Student: The target is bacterial dihydrofolate reductase: MTDIVFYLARATNGVIGVDGDLPWRIPADLKRFKAMTLGKPMVMGRKTFVSFPAPLPGRRHIVLTRDRSWSADGAEVAHTREEALALAGDVPEVAVIGGAEVFALFLNAATRIELTEVHATPTGDAVVPPFEGWREAAREDHDGYSFVTLVRG

The starting minibinder is: MSKTQKDLLRMLKGGFKLFEKVFKDGEEVIEAHKKVIEIVENDELDKLEKAMDEFIKAYREFKGDSGQLDRNVELIKLQAEDLIKEVKEKQ

Folding the sequences together gives this model.
Amino acid sequence: MTDIVFYLARATNGVIGVDGDLPWRIPADLKRFKAMTLGKPMVMGRKTFVSFPAPLPGRRHIVLTRDRSWSADGAEVAHTREEALALAGDVPEVAVIGGAEVFALFLNAATRIELTEVHATPTGDAVVPPFEGWREAAREDHDGYSFVTLVRG
Amino acid sequence: MSKTQKDLLRMLKGGFKLFEKVFKDGEEVIEAHKKVIEIVENDELDKLEKAMDEFIKAYREFKGDSGQLDRNVELIKLQAEDLIKEVKEKQ
């Protein structure tokens, strides 16, 4: 059974991005993101994929898009959640890394959330609501942010 | 060339394109700023609202691309750390 795990940073006001980028600067979060996703297939939207300087090393990029003609080097293209999971294959974990529409699409199948709580209220155009029905299993507090593991129930 | 070195090079080339965009954005902010100065100096105040709108738009594009560049530099730095570690382990 494949675990579907969300990896995201979210501000106190629910913001996860502005103009296709992050409204905060937390290098430790990017380092943690790399450590936790290495070796795992990552599911993402097109905007997230094109925001990287290149496909991130050591990780598969499964890109969800409604555009059936879109392709890019380093991207495995899917058009539905089921296609994305089929592309991922028989793996222990699939990382879902955003944006907001992709999180919404996978939420009811997600089994764990690795959340970076950003202690700020920036202006932003991409928002993720609170995760209702999730239990905090772990927390590591830092100055201005916290790493939180959420599990079902 | 190792895979780690090839991956770093690919990320650097991708990052270079965004750096060029940010530079162009900066030039556009400067030009828009100069136009607002000219309008005020020449008492062409009927043009001021549009000129300010264009200046703010140019600034927001510059700020947005600059933020994306910052994050992409951190991603590049993480890949470079892997290569530096490989080089040190071979010494």

All structures and binding effects here come from computation rather than measurement. What does the binder mutation Q68I do?

Tutor: It is predicted to be advantageous. Gln68, in helix 4, hydrogen-bonds with target Asp21 and Ser51, whereas isoleucine rests against both and Gly20. Nonpolar packing may suit this spot better. Ile68 enters the parent sequence.

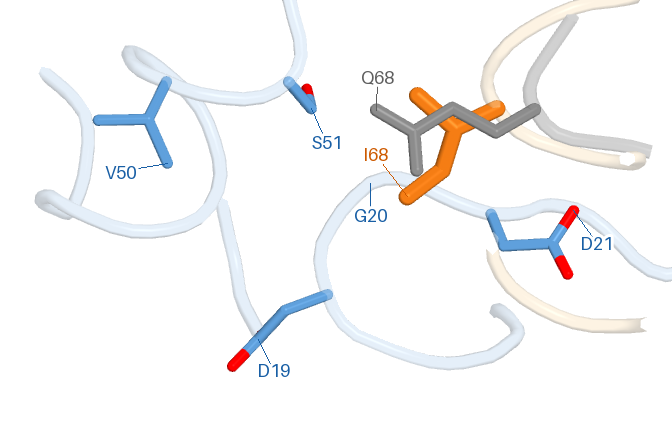
Q68I is shown near target Gly20, Asp21 and Ser51, with the old side chain gray, the new one orange and target residues blue. Throughout, dashed lines are the polar contacts of just the one model drawn; the text counts only contacts that most of the models share.

Student: What about D7N, I30K and Q79E together?

Tutor: They are predicted to be tolerated, with no clear gain, so the parent sequence stays. In helix 4, Glu79 adds salt bridges to target Lys34 and Arg59, but binder Leu78 loses its packing against that lysine. Binder positions 7 and 79 still meet target Pro57, and position 30 in helix 2 makes no lasting contact.

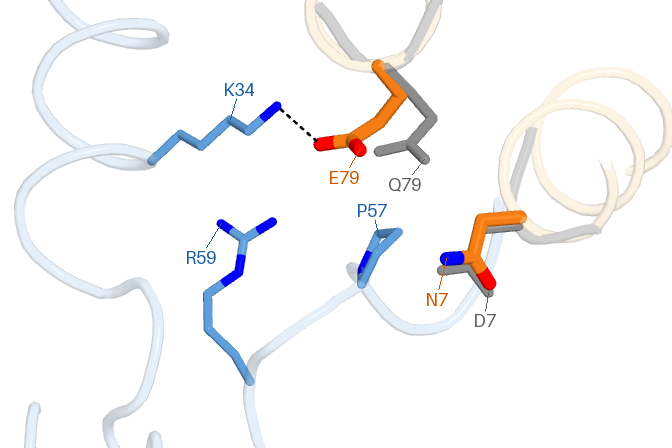
Q79E and D7N are shown with target Lys34, Pro57 and Arg59.

Student: And D25E with K63R?

Tutor: The design is about level by the score and is not kept. Both loop mutations preserve charge. Binder position 25 stays out of the interface, and Arg63 only grazes target Asp21.

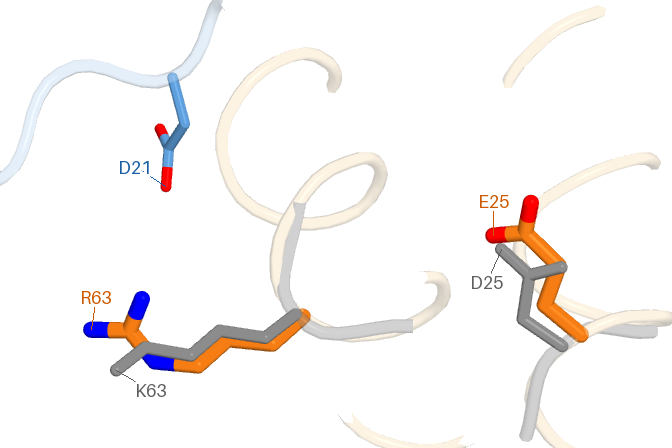
K63R and D25E are shown with target Asp21.

Student: How do A58D, I68D and D70E fare?

Tutor: This design is inferior by the score. Binder Glu70 keeps the salt bridge to target Arg25, and position 58 in helix 3 has no stable contact. Asp68 loses most of isoleucine's packing and puts a negative charge near target Asp21. That is a plausible cause, though the mutations are not separated.

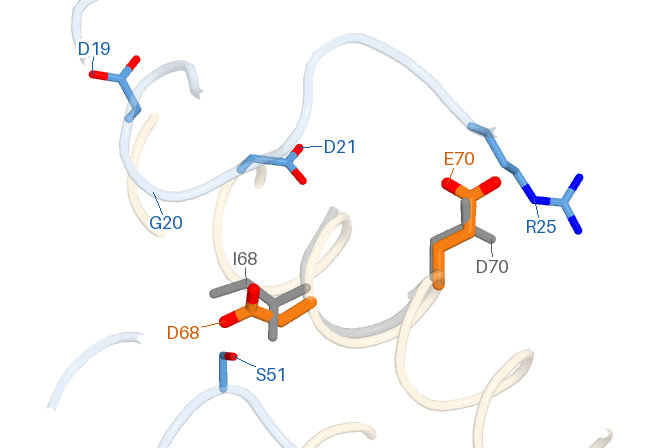
I68D and D70E are shown with target Gly20, Asp21, Arg25 and Ser51.

Student: What happens with L78F?

Tutor: It is predicted to be damaging. Leu78 in helix 4 lies against target Leu30, Lys31 and Lys34, and phenylalanine keeps only the first two. The rigid ring may fit this helical surface less well.

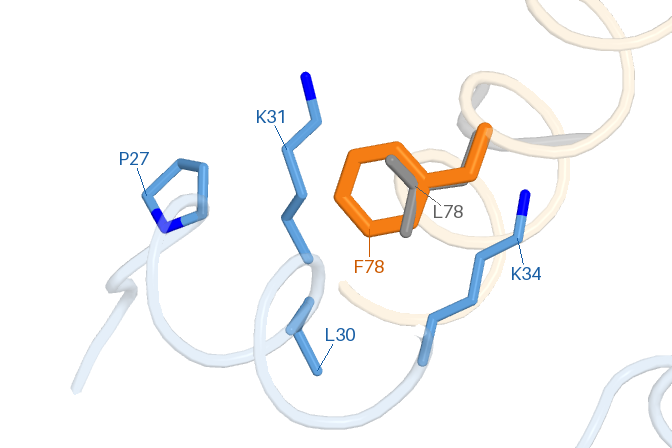
L78F is shown with target Leu30, Lys31 and Lys34.

Student: And D7M, in helix 1?

Tutor: By the score, it is inferior. Methionine touches target Pro57 as aspartate does. Binder Arg10 and Arg60 gain contacts with target Pro55 and Asp19, while binder Leu78 and Gln79 lose theirs with target Lys34 and Pro57, perhaps a poor exchange.

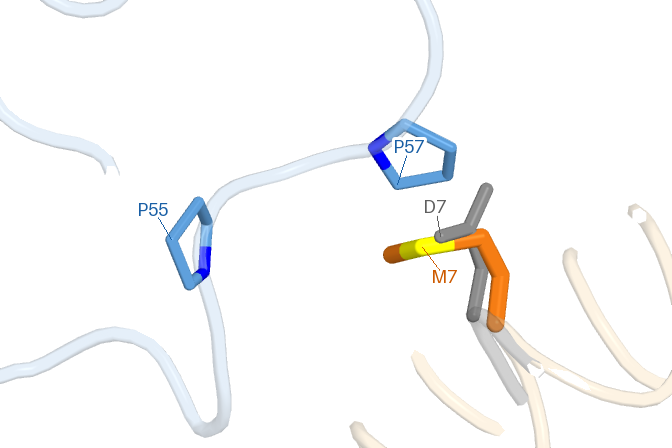
D7M is shown with target Pro55 and Pro57.

Student: What do D70S, N72V and I76F do in helix 4?

Tutor: They are predicted to be severely damaging. In the parent sequence, Asp70 pairs with target Arg25, Asn72 hydrogen-bonds to the backbone of target Ser51, and Ile76 brushes target Pro53. Serine lacks the charge and valine the amide for those bonds, but the mutant cannot be placed reliably on the target, so the cause is uncertain.

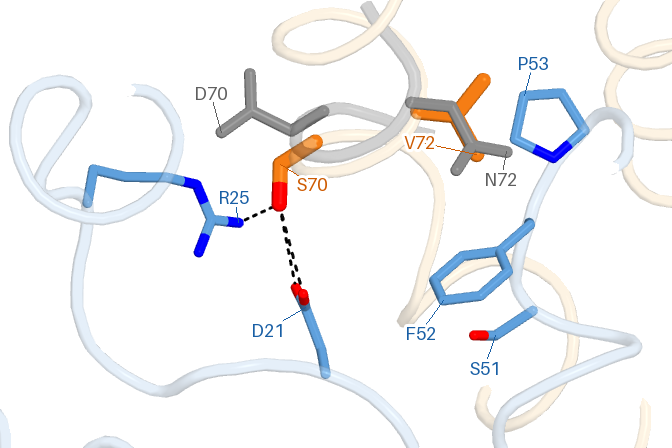
N72V and D70S are shown with target Arg25, Ser51 and Pro53.

Student: What about I76Q alone?

Tutor: That design is far inferior by the score, again with no trustworthy bound arrangement. Ile76's faint contact with target Pro53 hardly explains this. The isoleucine may instead support the binder's own fold.

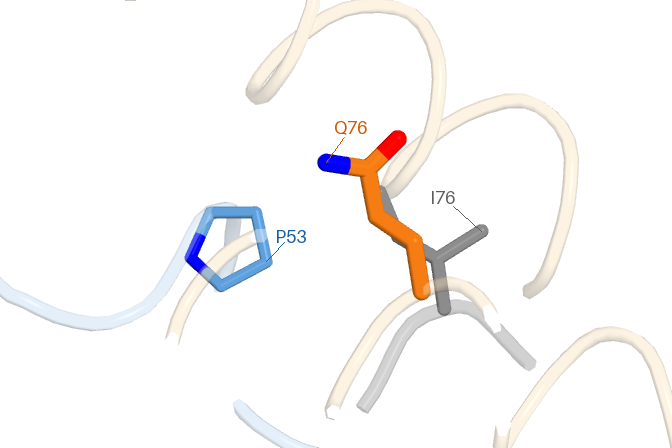
I76Q is shown with target Pro53.

Student: And G14I?

Tutor: It is predicted to be highly damaging. Gly14 in helix 1 just reaches target Pro53, so there may be no room for a side chain. The mutant's placement is too uncertain to confirm that.

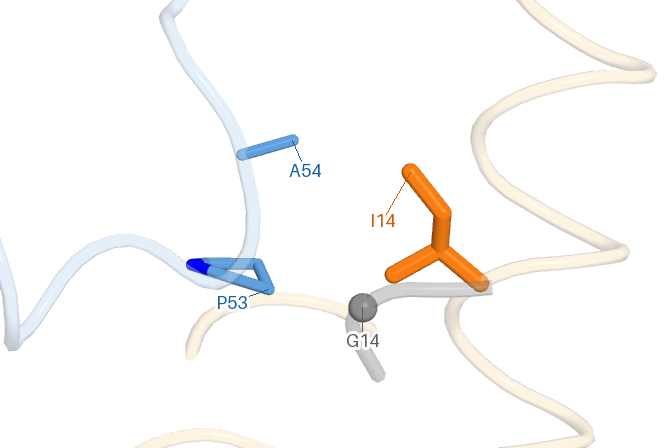
G14I is shown with target Pro53 and Ala54.

Student: How does D7L compare with the parent sequence?

Tutor: It is inferior by the score. Leucine still meets target Pro57, and binder Arg10 gains target Pro55, so the contacts offer no explanation. Considering methionine too, and asparagine's tolerance in a combined design, this position may prefer a polar residue.

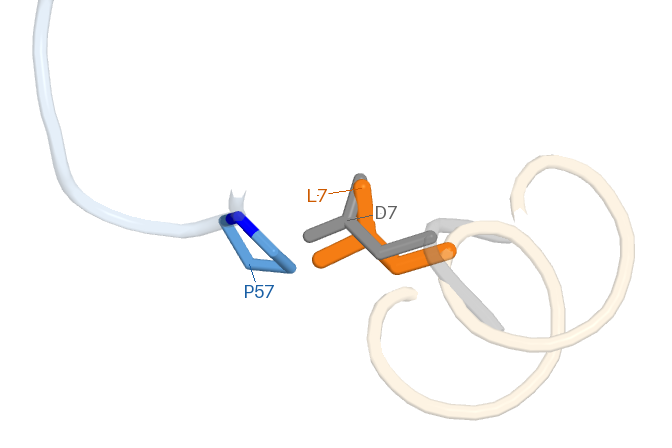
D7L is shown with target Pro57.

Student: What does L18Q do?

Tutor: The design is superior by the score. Leu18 in helix 1 has no persistent target contact, but glutamine hydrogen-bonds to the backbone of target Ser51 and Phe52. Its amide probably satisfies exposed polar groups there, which leucine cannot do. Gln18 joins Ile68 in the parent sequence.

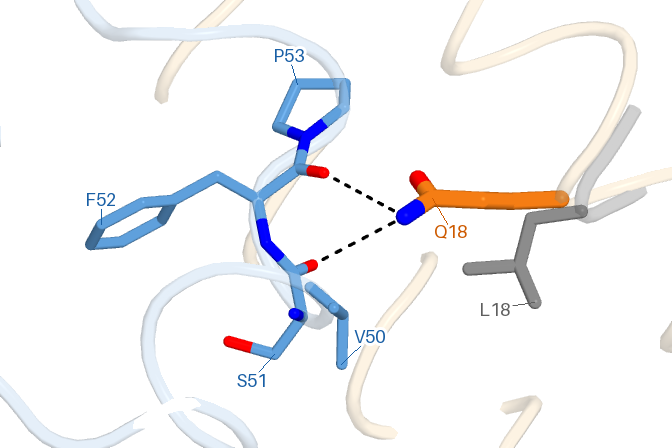
L18Q is shown with target Ser51, Phe52 and Pro53.

Student: And G14R?

Tutor: It is predicted to be very damaging. Arginine reaches target Ala54, but binder Met11 and Gln18 lose contact with target Pro53, and Gln18 loses its bond to target Ser51. As with isoleucine, bulk here may keep helix 1 from settling against the target loop.

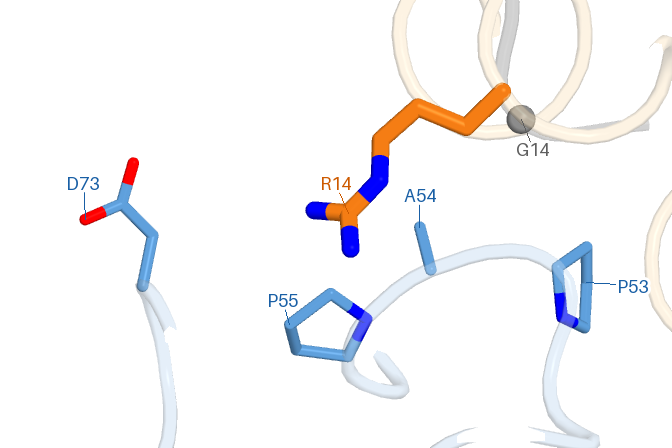
G14R is shown with target Pro53, Ala54 and Pro55.

Student: What about R10A with K63G?

Tutor: This design is far superior by the score, and both mutations enter the parent sequence. Position 10 in helix 1 skims target Pro53 and Ala54 either way, while loop position 63 gives up a faint contact with target Asp21. Binder Ser66 and Gly67 now hydrogen-bond to that aspartate.

There are apparent costs: binder Gln18 and Ile68 lose some packing, Asp70 loses its salt bridge to target Arg25, and binder Arg60 approaches that like charge. Glycine may let the loop settle differently, but neither mutation can be credited alone.

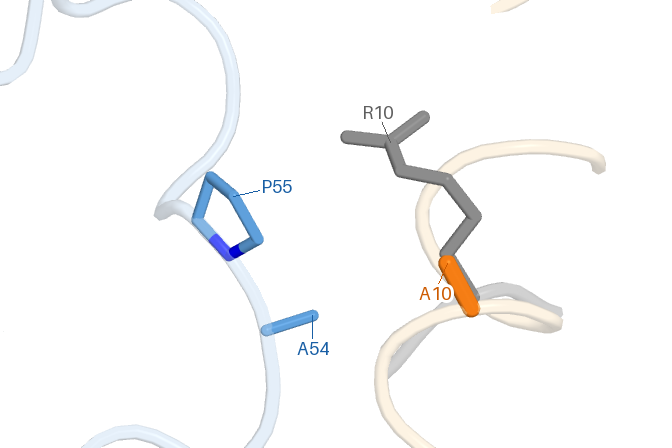
R10A is shown with target Ala54 and Pro55.

Student: How do Q18I, D70N and L78A fare?

Tutor: Together they are predicted to be strongly damaging. Ile18 loses the bonds to target Ser51 and Phe52, Asn70 scarcely reaches target Arg25, and Ala78 no longer meets target Leu30 and Lys31. The bonds from binder Ser66 and Gly67 to target Asp21 also vanish. Any of these losses could contribute.

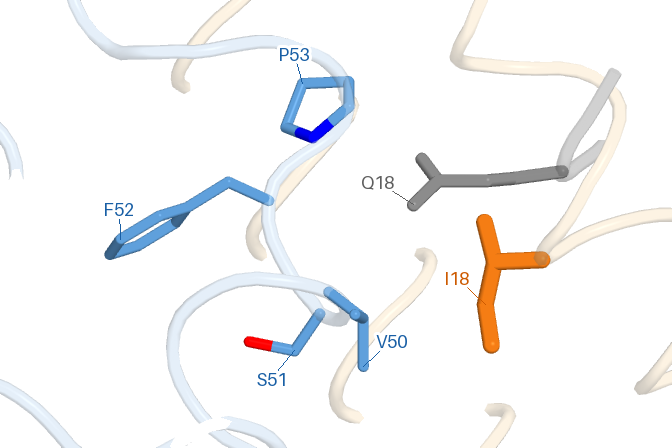
Q18I is shown with target Ser51, Phe52 and Pro53.

Student: And E38K, G67H and L75F?

Tutor: They are predicted to be advantageous, and all are kept. In helix 4, Gly67 bonds through its backbone to target Asp21 and Leu22. Histidine still bonds to both, adds hydrogen bonds to target Trp24 and Arg25, and lies along that loop from Leu22 to Arg25.

Binder Leu75 meets only target Phe52, whereas phenylalanine also reaches target Leu30, Phe33 and Leu56, apparently filling a hydrophobic hollow. Position 38 in helix 2 stays out of the interface, so the two rings are the likelier contributors, though neither is tried alone.

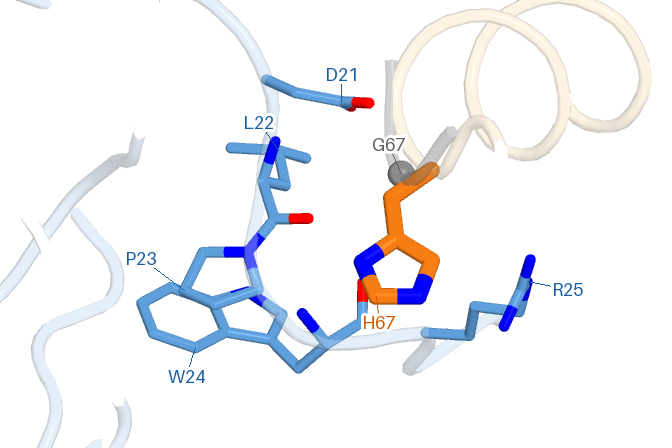
G67H is shown with target Asp21, Leu22, Pro23, Trp24 and Arg25.

Student: Which design is best overall?

Tutor: That one, carrying R10A, L18Q, E38K, K63G, G67H, Q68I and L75F. It is far superior to the start by the score, and its interface is confidently predicted. Its sequence is: MSKTQKDLLAMLKGGFKQFEKVFKDGEEVIEAHKKVIKIVENDELDKLEKAMDEFIKAYREFGGDSHILDRNVEFIKLQAEDLIKEVKEKQ

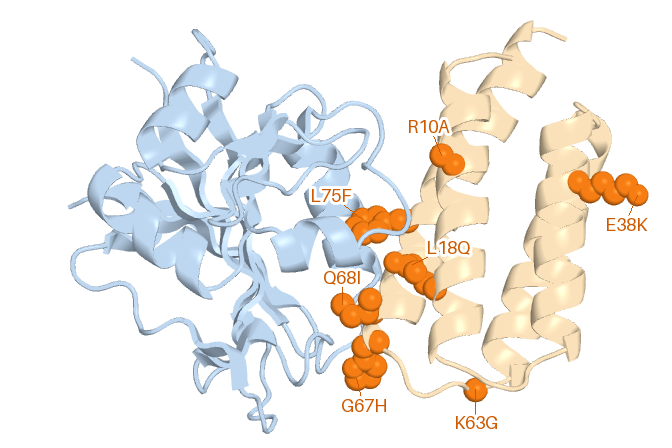
The final complex is shown with the target pale blue, the binder pale orange and side chains that differ from the start as orange spheres.

Student: What does this target want from a binder?

Tutor: The predictions favor an interface carried mainly by helix 4. Binder His67 and nonpolar Ile68 cover the target loop around Asp21 and Leu22, aromatic Phe75 sits among hydrophobic residues, and Leu78 rests on target Lys31. Hydrogen-bond donors at binder Gln18, Arg71 and Asn72 engage the backbone around target Ser51. Acidic binder Asp70 and Asp82 pair with target Arg25 and Lys34, although the roles of Arg71 and Asp82 are inferred from contacts alone.

Elsewhere in the binder, the predictions favor keeping Gly14, Ile76 and a polar residue at position 7, and taking Ala10 and Gly63 together. They argue against bulk at 14, glutamine at 76, phenylalanine at 78, hydrophobic residues at 7 and, less certainly, a negative charge at 68.